User: The target is Protein TusB from a BD1-7 clade bacterium: MSQLHILGTLSPNAIDDMLPMINADDTLLLIDDAAYTAITGSSSQQRLDNIPCHVIALEEACVTRGITSPSFTTISMPEFVALSLDARHVLNWF
The starting minibinder, 78 residues long, is: QKEEEFYEKFYNYLQVFIVLIRYILKIYKLIKRLKESGSGDEDEKEIKKLKKIIKELIEGLILIVEKMTDLIKEAAEQ

The two are predicted to dock like this:
């Protein structure tokens, strides 16, 4: 089982701390303000350019921020909970 | 080995619980700010939308608590 990384901020420090902990078989879930990285061509998205793992976003976070065509696949709240139950480790980045 | 697996699962569920709580608190603070500003009808629609998000987050919390309870019950039966 892979690790689940939950990123909830655009803080460069949090992203810089997170990036070296990611393995290719992990999953990155974007919630809250981190959903802004799902906007194609945004400066926020560039911070994740070299990420080696699967990236997904919480649907609610995109909808509330007006992101109608997110670059990443979205998941529902029940899907988020199910994903976290299957992960080997859950890591939070605030 | 069984103890180690229990603590790993419990820790993961707790991390999800913490994420959901922090998110709820952030939305609560936003609702509080909107109420204090005294804005018009558009703020009322925004507050209703934010309350719906809190409801979804609470439903997620309930599911996580159910899974933590199941885990504790399994450990107690051994």
């Amino acid at each position: 089982m892979s690790q689940l990384h939950i990123l909830g901020t655009l803080s460069p420090n949090a992203i810089d701390d997170m990036l070296p902990m990611i393995n290719a078989d992990d999953t990155l879930l974007l919630i809250d303000d981190a959903a802004y990285t799902a906007i194609t061509g945004s400066s926020s998205q560039q911070r994740l350019d070299n990420i080696p793992c699967h990236v997904i976003a919480l649907e609610e976070a995109c909808v509330t921020r007006g992101i109608t065509s997110p670059s990443f696949t979205t998941i529902s709240m029940p899907e988020f909970v199910a994903l976290s139950l299957d992960a080997r480790h859950v890591l939070n980045w605030f | 080995q069984k103890e180690e697996e229990f603590y790993e699962k419990f820790y993961n569920y707790l991390q999800v619980f913490i994420v959901l709580i922090r998110y709820i608190l952030k939305i609560y603070k936003l609702i509080k700010r909107l109420k204090e500003s005294g804005s018009g009808d558009e703020d009322e629609k925004e507050i209703k939308k934010l309350k719906k998000i809190i409801k979804e987050l609470i439903e997620g919390l309930i599911l996580i608590v159910e899974k933590m309870t199941d885990l504790i019950k399994e450990a107690a039966e051994q």
Where do they meet?

Model: Binder helix 1 runs along target strand residues H89, V90 and N92, reaching F80, F94 and the acidic D32 and E60. Helix 2 meets the target's helical T64, M77, V81 and L85. All structures and binding outcomes here are predictions, with no measurements behind them.

User: Are binder mutations E8->F and K49->P together likely to strengthen binding?

Model: No, they are predicted to be neutral. F8 in helix 1 gains a contact with target H89, while P49 in helix 2 drops a faint one with target T64. Binder Y23 also loses its hydrogen bond to target E60, so gains and losses may cancel. The starting design remains the incumbent.

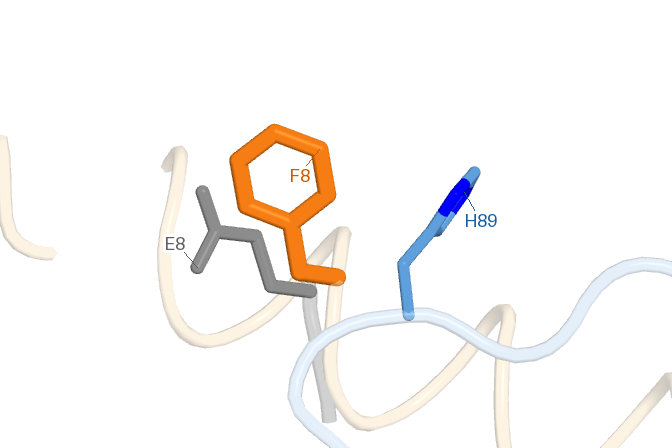
E8->F beside target H89, with the old side chain gray, the new one orange and target residues blue. Dashes in these pictures mark polar contacts in a single prediction; the description keeps to bonds found in a majority of the models.

User: True or false: K26->Y makes it a weaker binder.

Model: False; predicted binding hardly shifts. This helix 1 lysine forms salt bridges with target D32 and D33 but sits near the like-charged R65. Tyrosine gives up both attraction and repulsion and rests against target T64, apparently an even trade that is not kept.

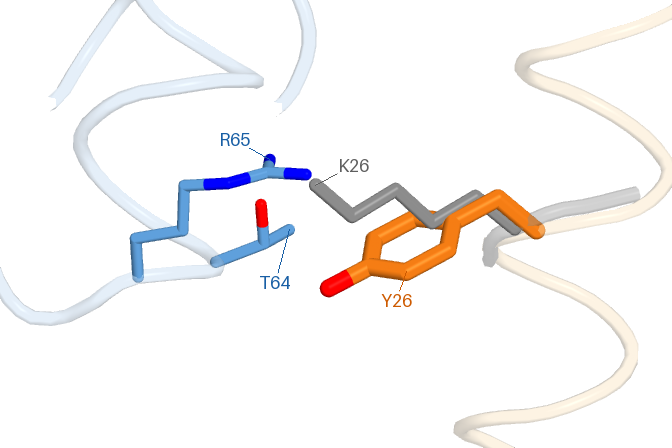
K26->Y near target T64 and R65, with the old binder overlaid on the new pose.

User: Suppose someone swaps in Y11->F. Is that an upgrade?

Model: No, a wash in the predictions. Neither ring at this helix 1 position makes lasting contact with the target, so the hydroxyl probably matters little. Y11 stays.

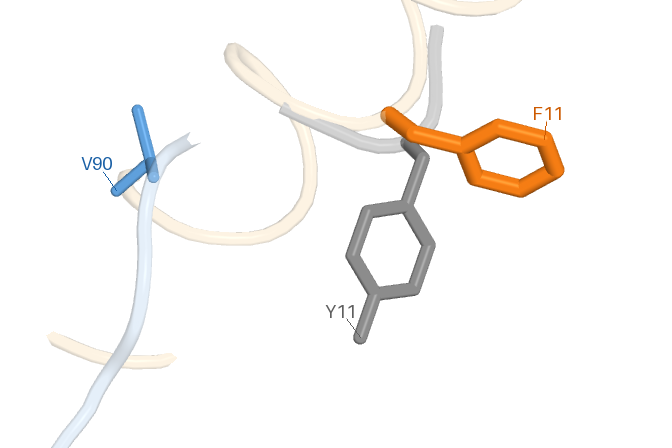
Y11->F with target V90.

User: Is I18->F likely to strengthen binding?

Model: No, it is computed to be neutral. I18, in helix 1, only grazes target F94, and the larger phenylalanine finds no stable partner. The incumbent stands.

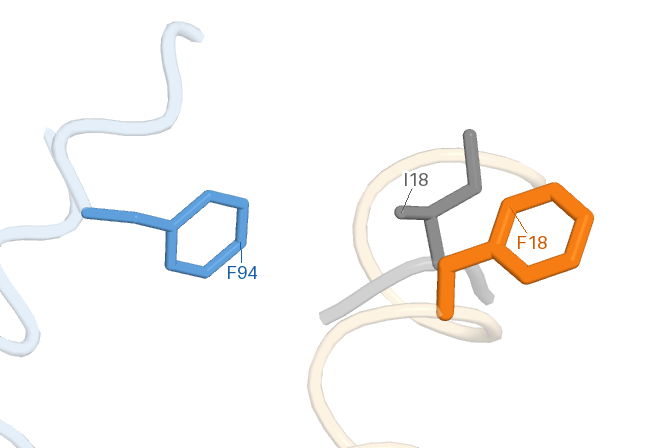
I18->F with target F94.

User: True or false: Q15->H with R22->I weakens binding.

Model: False; modelled binding is about the same. In helix 1, H15 still lies against target V90 but lacks the glutamine's hydrogen bonds to N92. I22 touches target F94, as arginine does. The retained packing may suffice here, but neither mutation is kept.

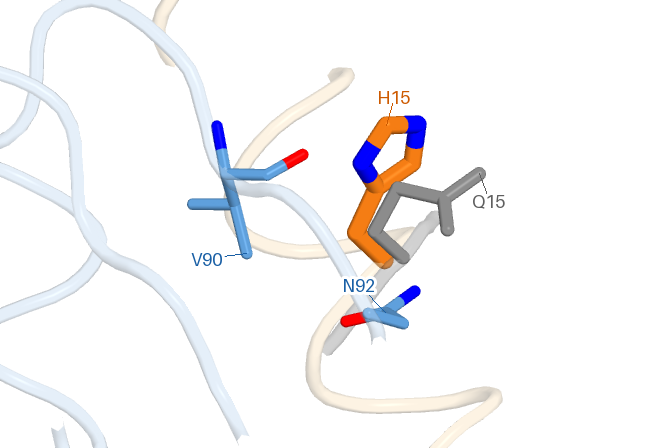
Q15->H beside target V90 and N92.

User: Would K67->L be an upgrade?

Model: No, it is predicted to be a wash, with some doubt. K67 in helix 2 leans on target L85. Leucine could suit that nonpolar neighbor, but this design's placement is too uncertain to read contacts from. K67 stays.

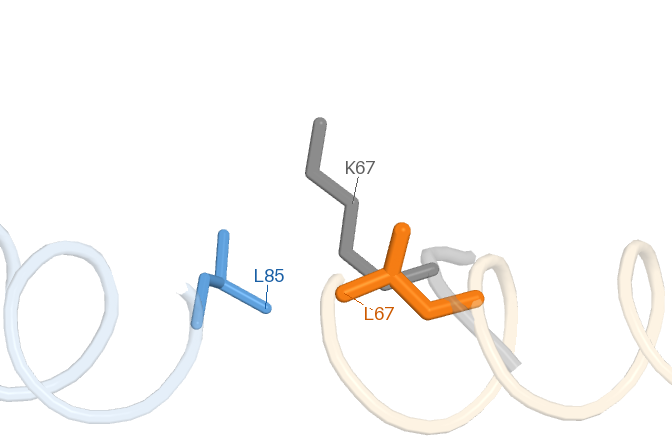
K67->L with target L85.

User: Are L20->V and I53->V likely to strengthen binding?

Model: No, the expected effect is neutral. In helix 1, V20 only brushes target F80, which leucine contacts firmly. In helix 2, V53 keeps target E60 but loses T64. The incumbent seems to tolerate this trimming and stays unchanged.

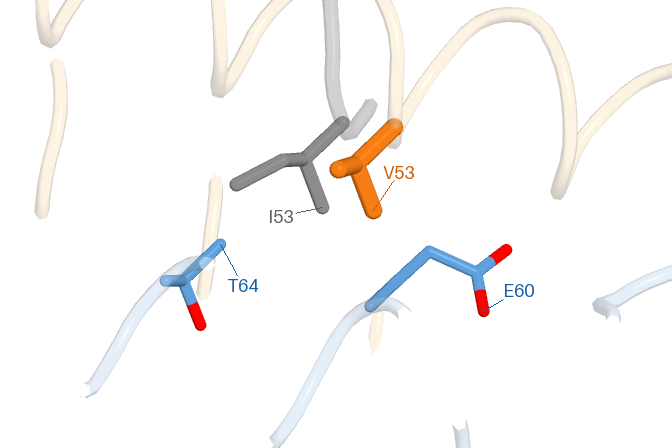
I53->V near target E60 and T64.

User: True or false: N12->L with E56->R weakens binding.

Model: True, predicted binding weakens, and the pair is dropped. N12 in helix 1 hydrogen-bonds to the target backbone at A87, R88 and V90, which a leucine side chain cannot do. E56 in helix 2 only skims target E60 and M77. Losing those bonds is a plausible cause, but the mutations come together and the new pose is unreliable.

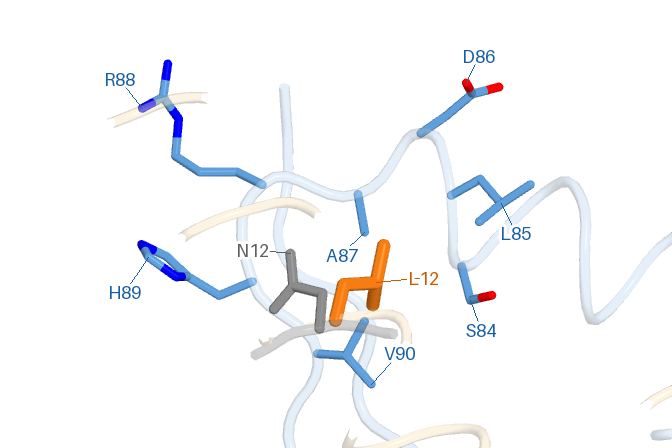
N12->L near target A87, R88, H89 and V90, with the variant overlaid on the earlier pose.

User: Suppose someone swaps in Y23->I. An upgrade?

Model: Yes, a predicted upgrade, and the new incumbent. The helix 1 tyrosine presses against target D32 and E60, hydrogen-bonding to E60. Isoleucine only lightly touches those two, I31 and L58. Meanwhile binder R22 gains a salt bridge to target D32, and binder V19 reaches target F80. Removing the bulky ring may let the helix settle better.

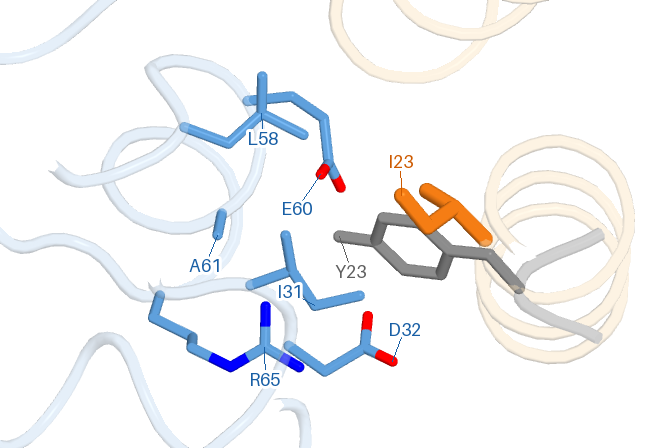
Y23->I among target I31, D32, L58 and E60.

User: Are E8->M and Q15->N likely to strengthen binding?

Model: Yes, the predictions say so, and both join the incumbent. M8 lies against target H89, as glutamate now does, but without a charge. N15 trades the side-chain hydrogen bond with target N92 for one to the V90 backbone, keeping the backbone-mediated bond with N92. The shorter amide may fit this strand better, though either mutation could be responsible.

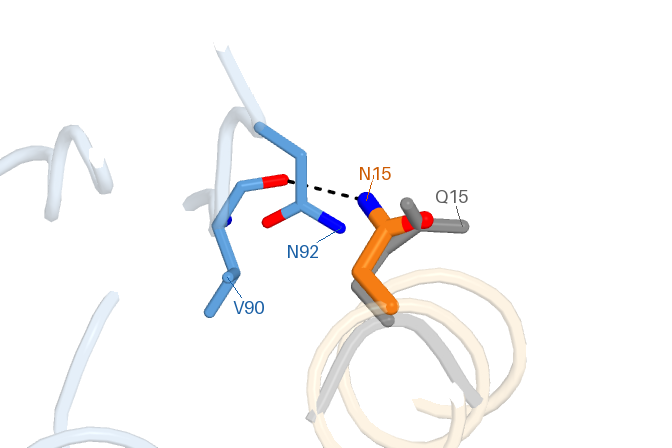
Q15->N beside target V90 and N92.

User: True or false: N15->Y with R22->H weakens binding.

Model: True, predicted binding is far weaker, so neither is kept. No dependable pose emerges. Tyrosine probably cannot reproduce the asparagine's bond to target V90, and histidine, shorter and mostly uncharged, is a poor substitute in the salt bridge with target D32. Their effects cannot be separated.

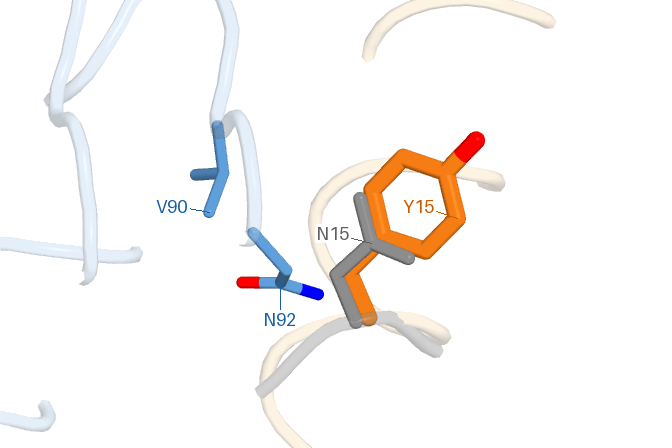
N15->Y with target V90 and N92.

User: Would I23->V with I53->V be an upgrade?

Model: No, a large predicted downgrade, and it is discarded. In the incumbent, both isoleucines rest against target E60. V53 keeps that contact, while V23 only grazes it. Since I53->V appears earlier in a neutral pair, suspicion falls on position 23, where valine may be too small and tyrosine too large. The background differs, however.

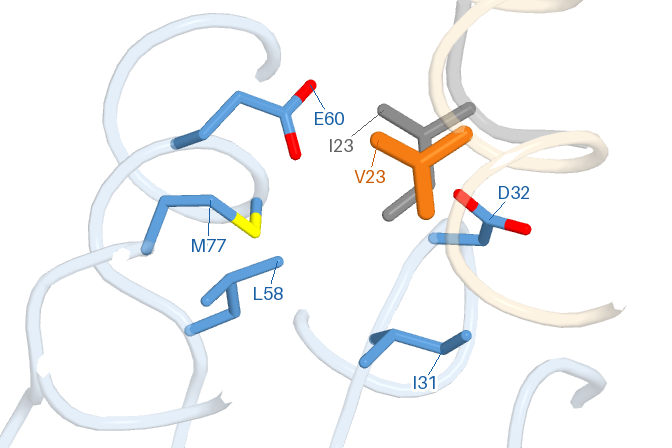
I23->V near target I31, D32 and E60.

User: Are V19->I and R22->H likely to strengthen binding?

Model: No, they are expected to weaken it greatly, and the incumbent stands. V19 in helix 1 nestles among target I6, I31, F80 and F94; isoleucine loses I31 and adds N92. H22 reduces the salt bridge with target D32 to a hydrogen bond and leaves F94. Both designs containing R22->H fare badly, which implicates it without isolating it. The earlier neutral pair containing R22->I predates that salt bridge.

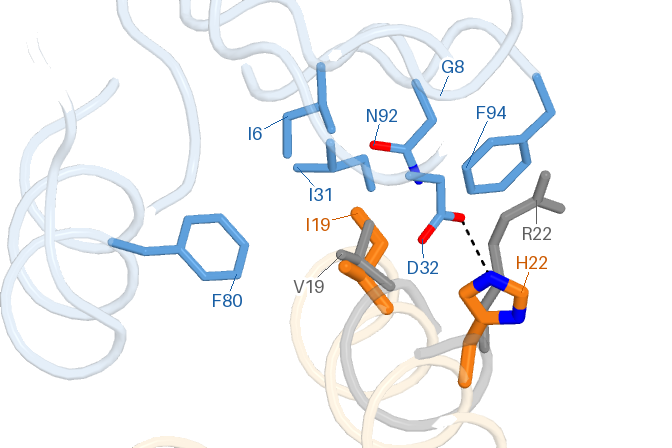
V19->I and R22->H among target I6, I31, D32, F80, N92 and F94.

User: True or false: K49->T with L57->T weakens binding.

Model: False, predicted binding becomes far stronger, making this the incumbent. Local contacts do not explain it: in helix 2, position 49 still skims target V63, and 57 still meets target M77. Elsewhere, binder L20, I23 and L30 gain contacts with target V81, M77 and T64, respectively. The smaller side chains may let helix 1 sit closer, though neither earns credit alone.

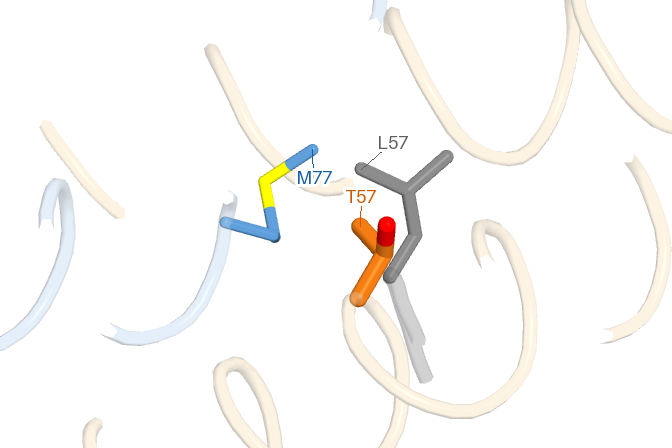
L57->T beside target M77.

User: Suppose someone swaps in E3->L and M8->I. An upgrade?

Model: No, a computed wash, so neither is kept. Position 3, early in helix 1, stays clear of the target either way, and I8 meets target H89 much as methionine does.

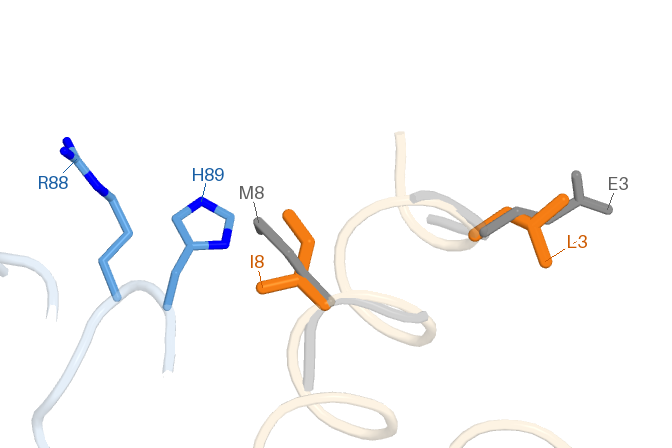
M8->I and E3->L, with target R88 and H89.

User: Are L30->K and L63->V likely to strengthen binding?

Model: No, they are predicted to be neutral, and the incumbent holds. In helix 1, K30 replaces leucine's packing against target T64 with a hydrogen bond to its backbone. In helix 2, V63 firms up a faint contact with target V81, which binder L20 loses. These look like even exchanges.

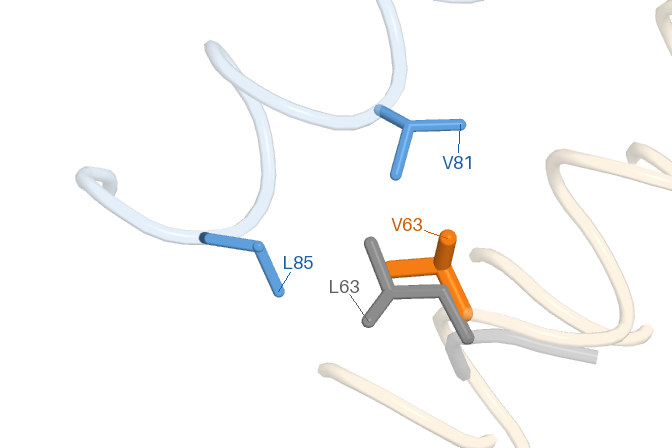
L63->V near target V81 and L85.

User: Which design is best overall?

Model: The one carrying E8->M, Q15->N, Y23->I, K49->T and L57->T, with a confidently modelled interface and far better predicted binding than the start: QKEEEFYMKFYNYLNVFIVLIRIILKIYKLIKRLKESGSGDEDEKEIKTLKKIIKETIEGLILIVEKMTDLIKEAAEQ

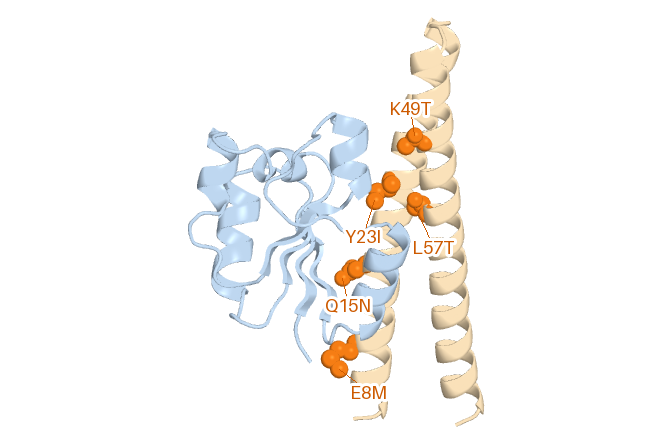
The final complex, with the target pale blue, the binder pale orange and the changed side chains as orange spheres.

User: What does this target want from a binder?

Model: The predictions favor asparagines at binder positions 12 and 15, hydrogen-bonding to the target backbone around R88 and V90. They favor compact nonpolar V16, V19 and L20 around target F80, arginine at 22 for target D32, and mid-sized isoleucine at 23 against target E60 and M77. Threonines at 49 and 57 are favored as a pair, while methionine or isoleucine serves at 8.

Avoid leucine at 12, tyrosine at 15, histidine at 22 and valine at 23, and be wary of I19 and R56, remembering that each appears only in paired mutations. Added hydrophobicity at peripheral positions 3, 11 and 18 brings no predicted gain.